Side-chain swaps in a nanobody against head decoration protein

The target was head decoration protein: MTPDQALASHRRMLAQAGSGAVLVRRYAGKGVSRAIVAEASALAKVTMYKPEQLVGGIVQGDRKAIVLVDPDAAVAPGQVALTAMLPLSNDDKLVISGREAAIQGVDDQARRIHGVLIALEIQVRG

The starting nanobody, numbered sequentially rather than by an antibody scheme, was: DVQLQESGGGLVQAGGSLRLSCAASGSVFSNSELGWWRQAPGKEREFVARINSRGDPVLADSVKGRFTISIDSAENTLALQMNRLKPEDTAVYYCFAVVGGDYWGQGTQVTVSS

Structure prediction before any mutation:
């Protein structure tokens, strides 16, 4: 399987799973001056962790987001491509169904094909 | 290494205009979010404007209709056109970029006299 084939497969699967679009959001500034400095839309599948997965820093109520890294995705007005925000950190936020969730961890290694990043696995809380 | 260098600051009377420029290393402009923040004496830095590589701007409410942000692709510069300046616009203005990480310029002083 090539990276392009893997991306196309993930794109089709996420589209069939329904309206799974999320927003990746980055802030700068402190206190009352905190403001959004970059946003990117991406297709994602968001699921709950299974009970046996609630180990280490994963707690009940956390969700896992598989966020597609599609370099060909359309960029909405006022946004950037997700690739322009990589790597993400726990200071970034994920907006799911209009609500902002805190990022607890980002895995940008598990979903690579021949070294090409296909998707992020993101642990969110909230 | 991303390096940002502001220019164009100065003293201007209320109602006047000023144009700020920010030069950046050439690779920054192709896939980035660029913008301007400002810091008045005794206050925290505040957002002024940002623009993506496609030219889609977002401006703070306090500057909408007065400020215009743009990218000059021929010059590889970010610009902020500031019109109808008010004394409350007096601040150090910082160029800012998101290119993977967050990068800041050293700032340029804008002083608006009454």
């Amino acid at each position: 399987m090539t990276p392009d084939q893997a991306l196309a497969s993930h794109r089709r699967m996420l589209a069939q799973a329904g309206s799974g679009a999320v927003l990746v959001r980055r802030y700068a500034g402190k206190g009352v001056s905190r403001a959004i400095v970059a946003e990117a839309s991406a297709l994602a599948k968001v699921t709950m962790y299974k009970p046996e997965q609630l180990v280490g820093g994963i707690v009940q109520g956390d969700r896992k987001a598989i966020v597609l890294v599609d370099p060909d995705a359309a960029v909405a007005p006022g946004q950037v491509a997700l690739t322009a925000m990589l790597p993400l950190s726990n200071d970034d936020k994920l907006v799911i169904s209009g609500r902002e969730a805190a990022i607890q961890g980002v895995d940008d290694q598990a979903r690579r094909i021949h070294g090409v990043l296909i998707a992020l696995e993101i642990q969110v809380r909230g | 290494d991303v390096q940002l260098q502001e220019s164009g600051g100065g003293l201007v009377q209320a109602g006047g205009s000023l144009r700020l420029s920010c030069a950046a290393s050439g690779s920054v402009f192709s896939n980035s979010e660029l913008g301007w923040w400002r810091q008045a004496p005794g206050k925290e830095r505040e957002f002024v404007a940002r623009i993506n590589s496609r030219g889609d701007p977002v401006l703070a409410d306090s500057v909408k209709g007065r400020f215009t942000i743009s990218i000059d692709s021929a010059e590889n510069t970010l610009a902020l056109q500031m019109n109808r300046l008010k004394p409350e616009d007096t601040a150090v203005y910082y160029c800012f970029a998101v290119v993977g990480g967050d990068y800041w310029g050293q700032g340029t002083q804008v002083t608006v006299s009454s």

All structures and effects on binding described here were computed by structure prediction, and none was measured in a laboratory.

The first variant combined S32T and E33Y in the binder's CDR1 loop, and the modelled interaction got much weaker. S32 had only grazed target V80 and A84, while E33 had rested against target A38 and V80. The variant could not be placed with confidence, so crowding by the tyrosine ring was only a possible cause.

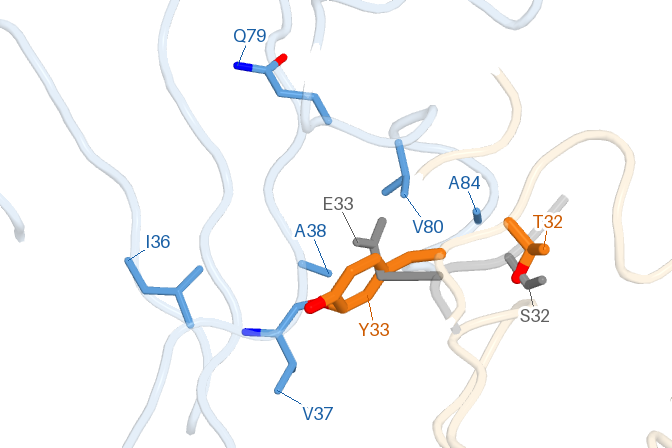
E33Y and S32T near target A38, V80 and A84, with old side chains in gray, new ones in orange and target residues in blue. In every panel, a dashed line is a polar contact in that particular model; the description keeps to bonds found in a majority of the models.

Pairing S32L with R54F in CDR2 sharply decreased predicted affinity. Binder R54 had donated a hydrogen bond to the backbone of target V75, which a phenylalanine side chain cannot do. Leucine also added bulk near target V80, and either change might explain the lack of a reliable pose.

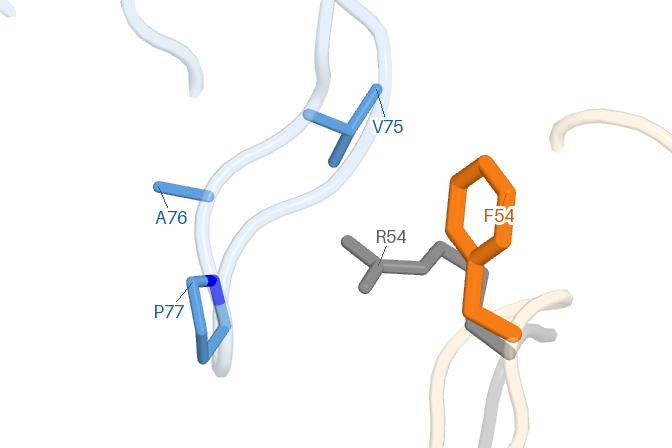
R54F beside target V75, A76 and P77.

With R50S and N52S, both in CDR2, the modelled interaction became far weaker. R50 had hydrogen-bonded to the target backbone at I36 and G78 and leaned on V37, while binder N52 had bonded to the backbone of target Q79. Serine can form hydrogen bonds, but was probably too short to reach these partners.

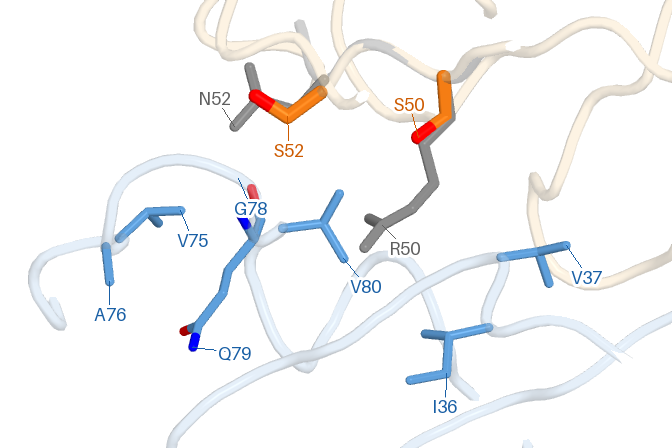
R50S and N52S, overlaid on the earlier pose, with target I36, V37, G78 and Q79.

The swaps E33L and V98I brought a large decrease in predicted affinity. V98, in CDR3, had lain against target V37 and A38, and binder E33 had also touched A38. Although both replacements were hydrophobic, like this patch, no dependable complex emerged, suggesting that shape mattered as well as greasiness.

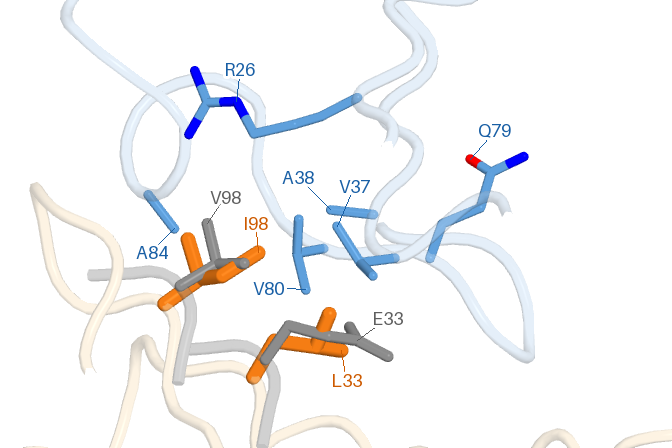
V98I and E33L among target V37, A38 and V80.

In CDR3, G100Q and G101Y together weakened the modelled interaction greatly. The backbone of G100 had hydrogen-bonded to target R26 and to the backbone of target A84, whereas binder G101 had only brushed R26. Replacing adjacent glycines may have restricted the loop's shape, though the new arrangement was too uncertain to tell.

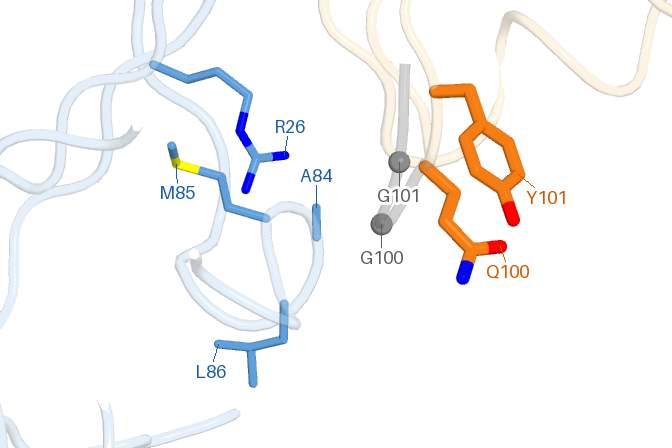
G100Q and G101Y with target R26, A84, M85 and L86.

A variant carrying N31Q and R54K showed much lower predicted affinity. Binder N31 had made only glancing contact with target A81, T83 and A84. Lysine kept the charge of R54 but lacked its flat guanidinium group, so it may have been a poor substitute in the hydrogen bond to target V75.

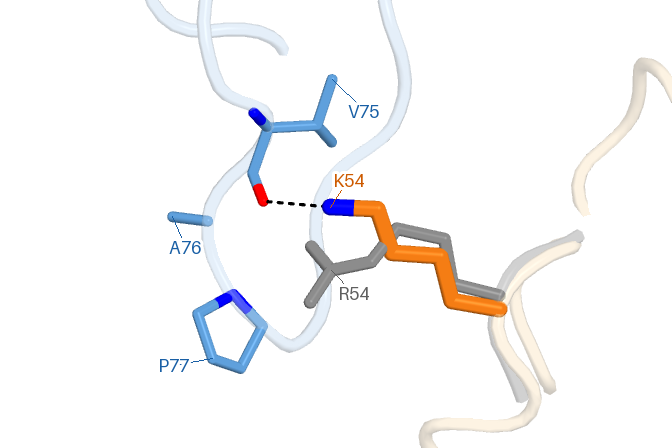
R54K next to target V75, A76 and P77.

When R54I was combined with G101D, the modelled interaction again got far weaker. Isoleucine had no side-chain donor for the backbone of target V75. Aspartate might in principle have paired with nearby target R26, but there was no trustworthy structure to support such a salt bridge.

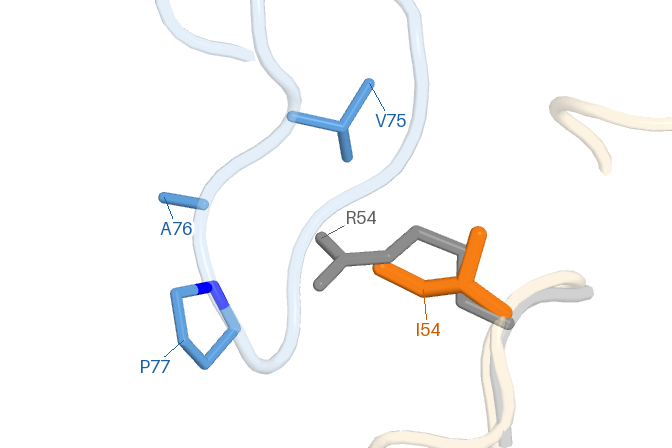
R54I, superimposed on the earlier pose, beside target V75, A76 and P77.

E33Y returned alongside V98L, and predicted affinity fell steeply. The original side chains had together covered target V37, A38 and V80. Enlarging both may have overfilled the space over these small residues, although the new contacts could not be established.

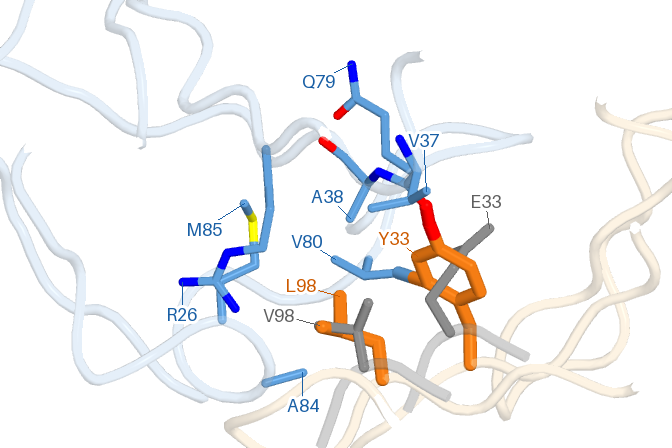
E33Y and V98L around target V37, A38 and V80.

The combination of N52D and F96Y left the modelled interaction much weaker. Aspartate lacked the amide donor with which N52 had probably engaged the backbone of target Q79. Tyrosine added a polar hydroxyl to a ring that had sat against target V37. Either small chemical change could have been costly.

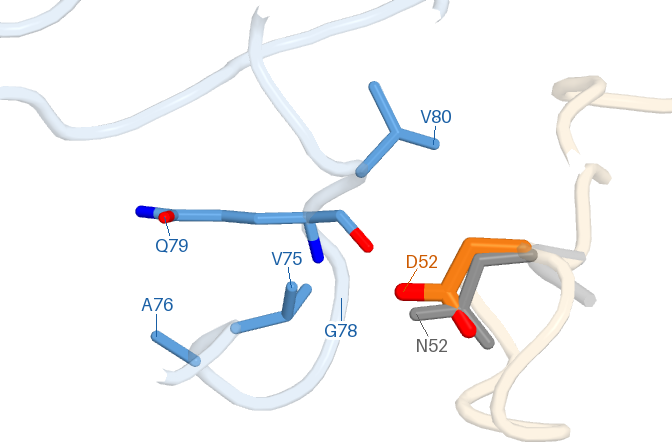
N52D, laid over the earlier pose, with target G78, Q79 and V80.

Introducing N31I and S32M decreased predicted affinity by a wide margin. Both original residues had skimmed the target stretch from V80 to A84, and such light contacts did not readily explain the loss. The starting design remained the current lead.

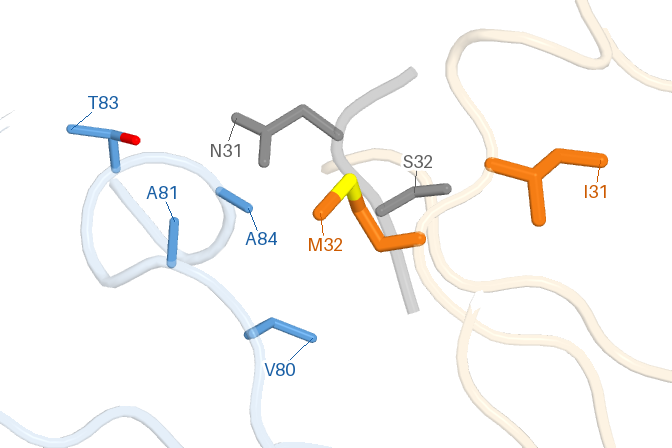
S32M and N31I near target V80, A81, T83 and A84.

The next variant combined S32A and V99A, and the modelled interaction got stronger. Binder A32 still grazed target V80 but no longer A84, while binder A99 brushed target A84 as the valine had. These contacts did not account for the gain, though smaller side chains may have let the loops settle more easily. Both swaps were carried forward in the current lead.

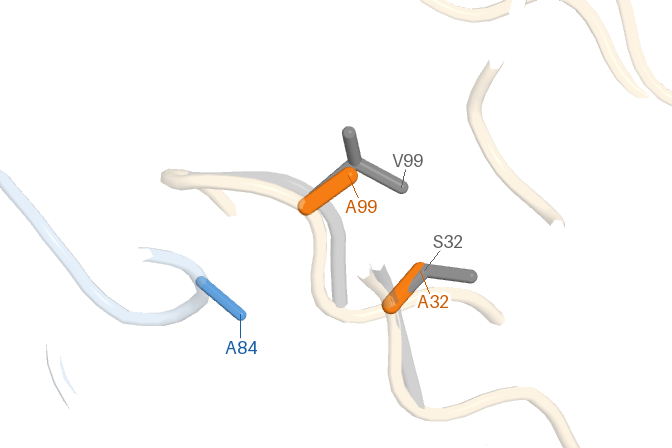
S32A and V99A beside target A84.

Against this new lead, F96I with G100Y greatly decreased predicted affinity. Isoleucine removed the broad aromatic face that had met target V37, and tyrosine put a large ring where the binder backbone had bonded to target R26 and A84. No reliable pose was found, and the effects of the swaps could not be separated.

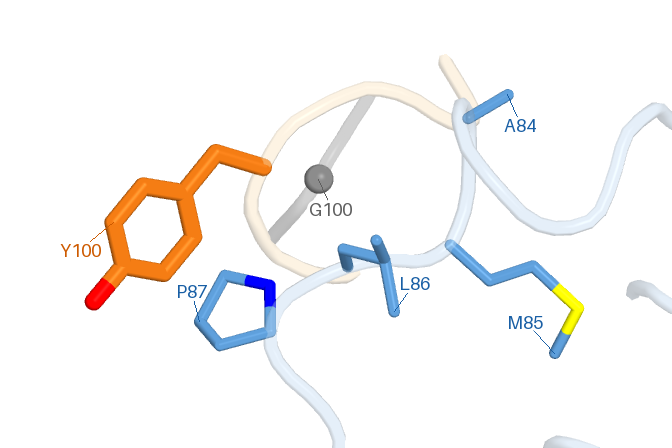
G100Y with target A84, M85, L86 and P87.

E33F and V98L made the modelled interaction far weaker. In the current lead, E33 lay against target V80, and binder V98 against target R26, V37 and A38. The result echoed that of E33Y with V98L, suggesting that the tyrosine hydroxyl had not been the sole difficulty there.

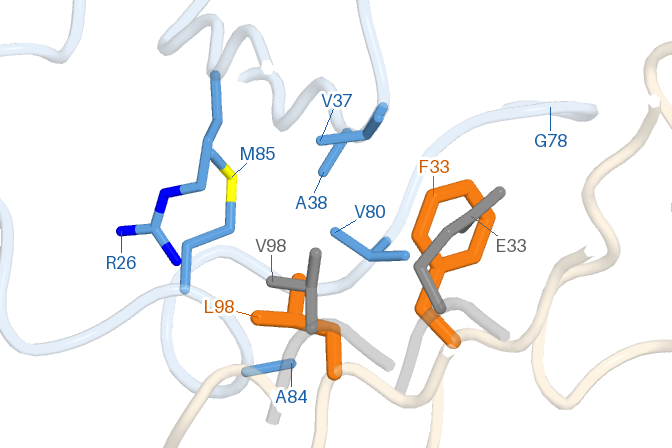
E33F and V98L among target R26, V37, A38 and V80.

With F96M and G100L, predicted affinity dropped sharply. Flexible methionine may have covered target V37 less well than the rigid ring, or leucine may have disturbed the backbone bonds at binder position 100. Every variant that replaced F96 had fared badly, though always with a second swap present.

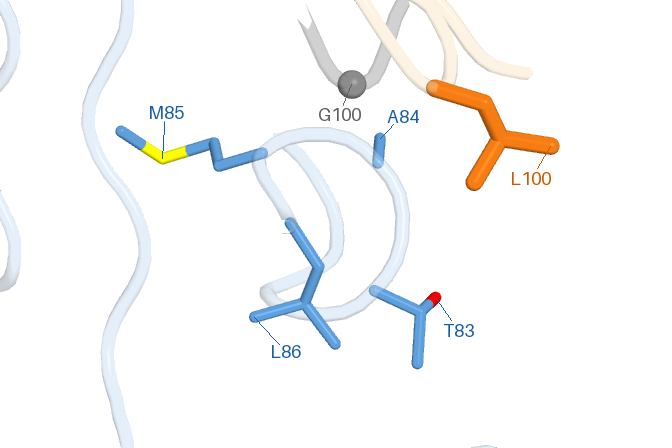
G100L near target T83, A84, M85 and L86.

A variant bearing R50Y and N52E gave a much weaker modelled interaction. Tyrosine was unlikely to reproduce the arginine's bonds to the target backbone at I36 and G78, and glutamate offered no donor for target Q79. Backbone carbonyls accept hydrogen bonds and generally make poor neighbours for a negative charge.

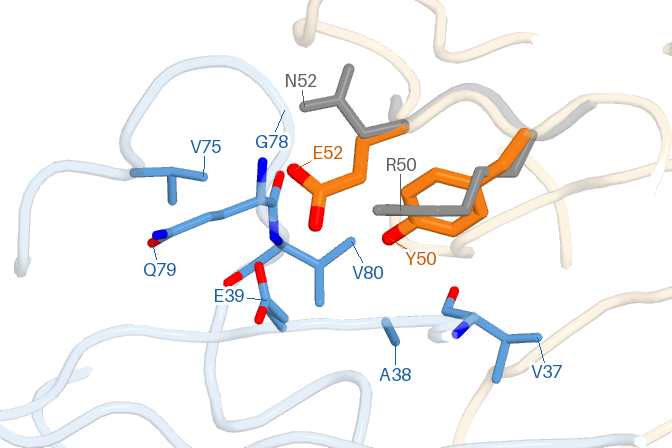
R50Y and N52E, overlaid on the earlier pose, with target V37, G78 and Q79.

Pairing E33M with D56Y increased predicted affinity. Where E33 had rested only on target V80, methionine reached target A38, Q79 and V80, plausibly because an uncharged, flexible chain suited this largely nonpolar patch. Binder D56 had touched target P77 and hydrogen-bonded to the backbone of G78; tyrosine gave up that bond and lay against both residues. Binder R50 also gained packing against target I36. Both swaps joined the current lead, with their separate contributions unknown.

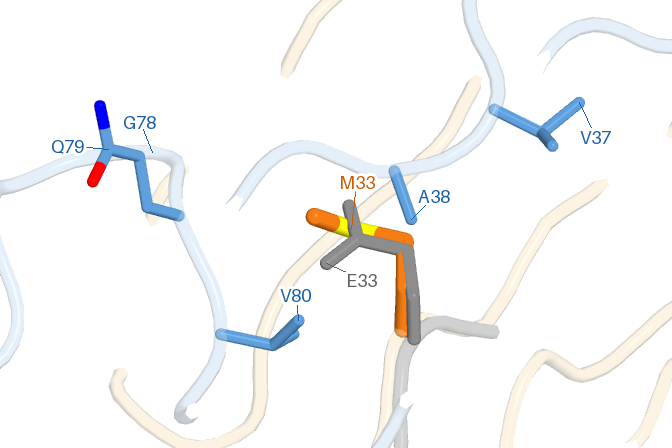
E33M among target A38, Q79 and V80.

With V58T and G100R, the modelled interaction grew stronger. Binder position 58 had no persistent target contact before or after. R100 kept the backbone-to-backbone bond with target A84, lost the bond to target R26 and settled against target T83, while binder N31 gained a hydrogen bond to the backbone of target A81. Glycine was therefore not essential at position 100, and the long arginine chain may have added useful contact with the target's helix. The pair was kept in the current lead, although neither swap was tested alone.

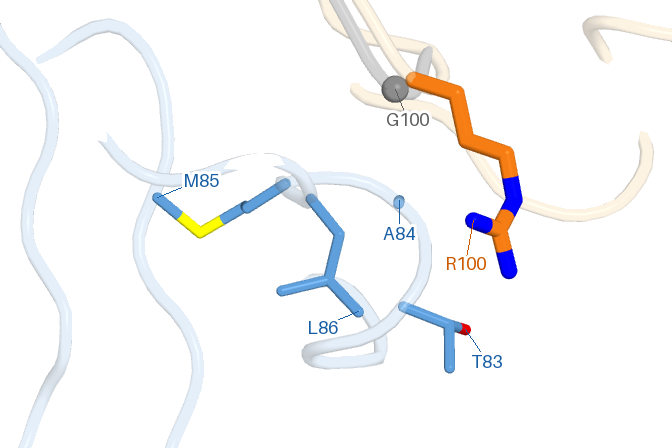
G100R beside target T83, A84, M85 and L86.

The swaps R50Y and N52Y caused a large fall in predicted affinity. R50 had bonded to the backbone of target I36 and pressed against I36 and V37, while binder N52 still held the backbone of target Q79. The bulky rings probably could not match that geometry, and no credible pose was obtained.

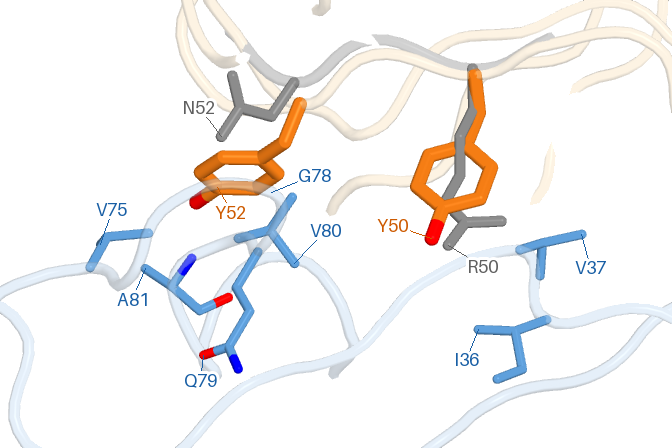
N52Y and R50Y, superimposed on the earlier pose, with target I36, V37 and Q79.

The best design overall carried S32A, E33M, D56Y, V58T, V99A and G100R. Its interface was confidently predicted, and its modelled interaction was far stronger than that of the starting nanobody. Its sequence was: DVQLQESGGGLVQAGGSLRLSCAASGSVFSNAMLGWWRQAPGKEREFVARINSRGYPTLADSVKGRFTISIDSAENTLALQMNRLKPEDTAVYYCFAVARGDYWGQGTQVTVSS

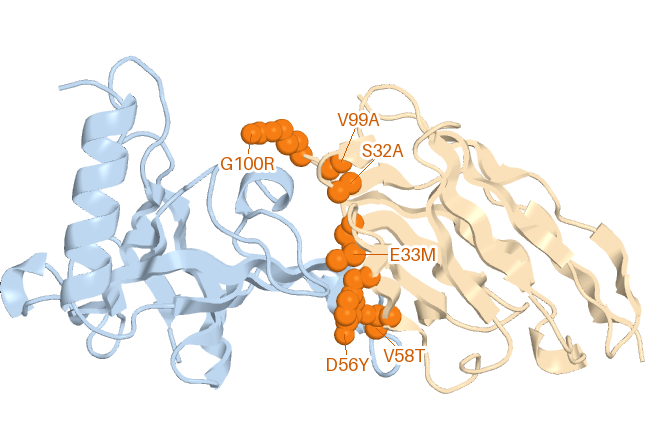
The whole final complex, with the target in pale blue, the binder in pale orange and side chains that differ from the start as orange spheres.

Taken together, the predictions favored a binder that covered the target's small hydrophobic residues and hydrogen-bonded to its exposed backbone. The binder's aromatic W37, F47 and F96, with the compact V98, covered the target strand around A35, V37 and A38. Binder R50 and N52 supplied donors for the backbone at target I36 and Q79, binder N31 bonded to target A81 and T83, and binder D102 formed a salt bridge with target R26. The roles of W37, F47 and D102 rested on contacts alone, since they were never swapped.

Around that core, the favored binder had flexible methionine at 33 against target V80, tyrosine at 56 over target P77 and G78, small residues at 32 and 99, and arginine at 100 with its backbone bonded to target A84. The predictions disfavored variants that replaced binder R50, N52 or F96, enlarged position 32 or 98, put a ring at 33, or replaced G101 or N31. Those replacing R54 also fared badly, although it was not among the final design's main contacts. Because all swaps came in pairs, these preferences were firmer for the combinations than for any single residue.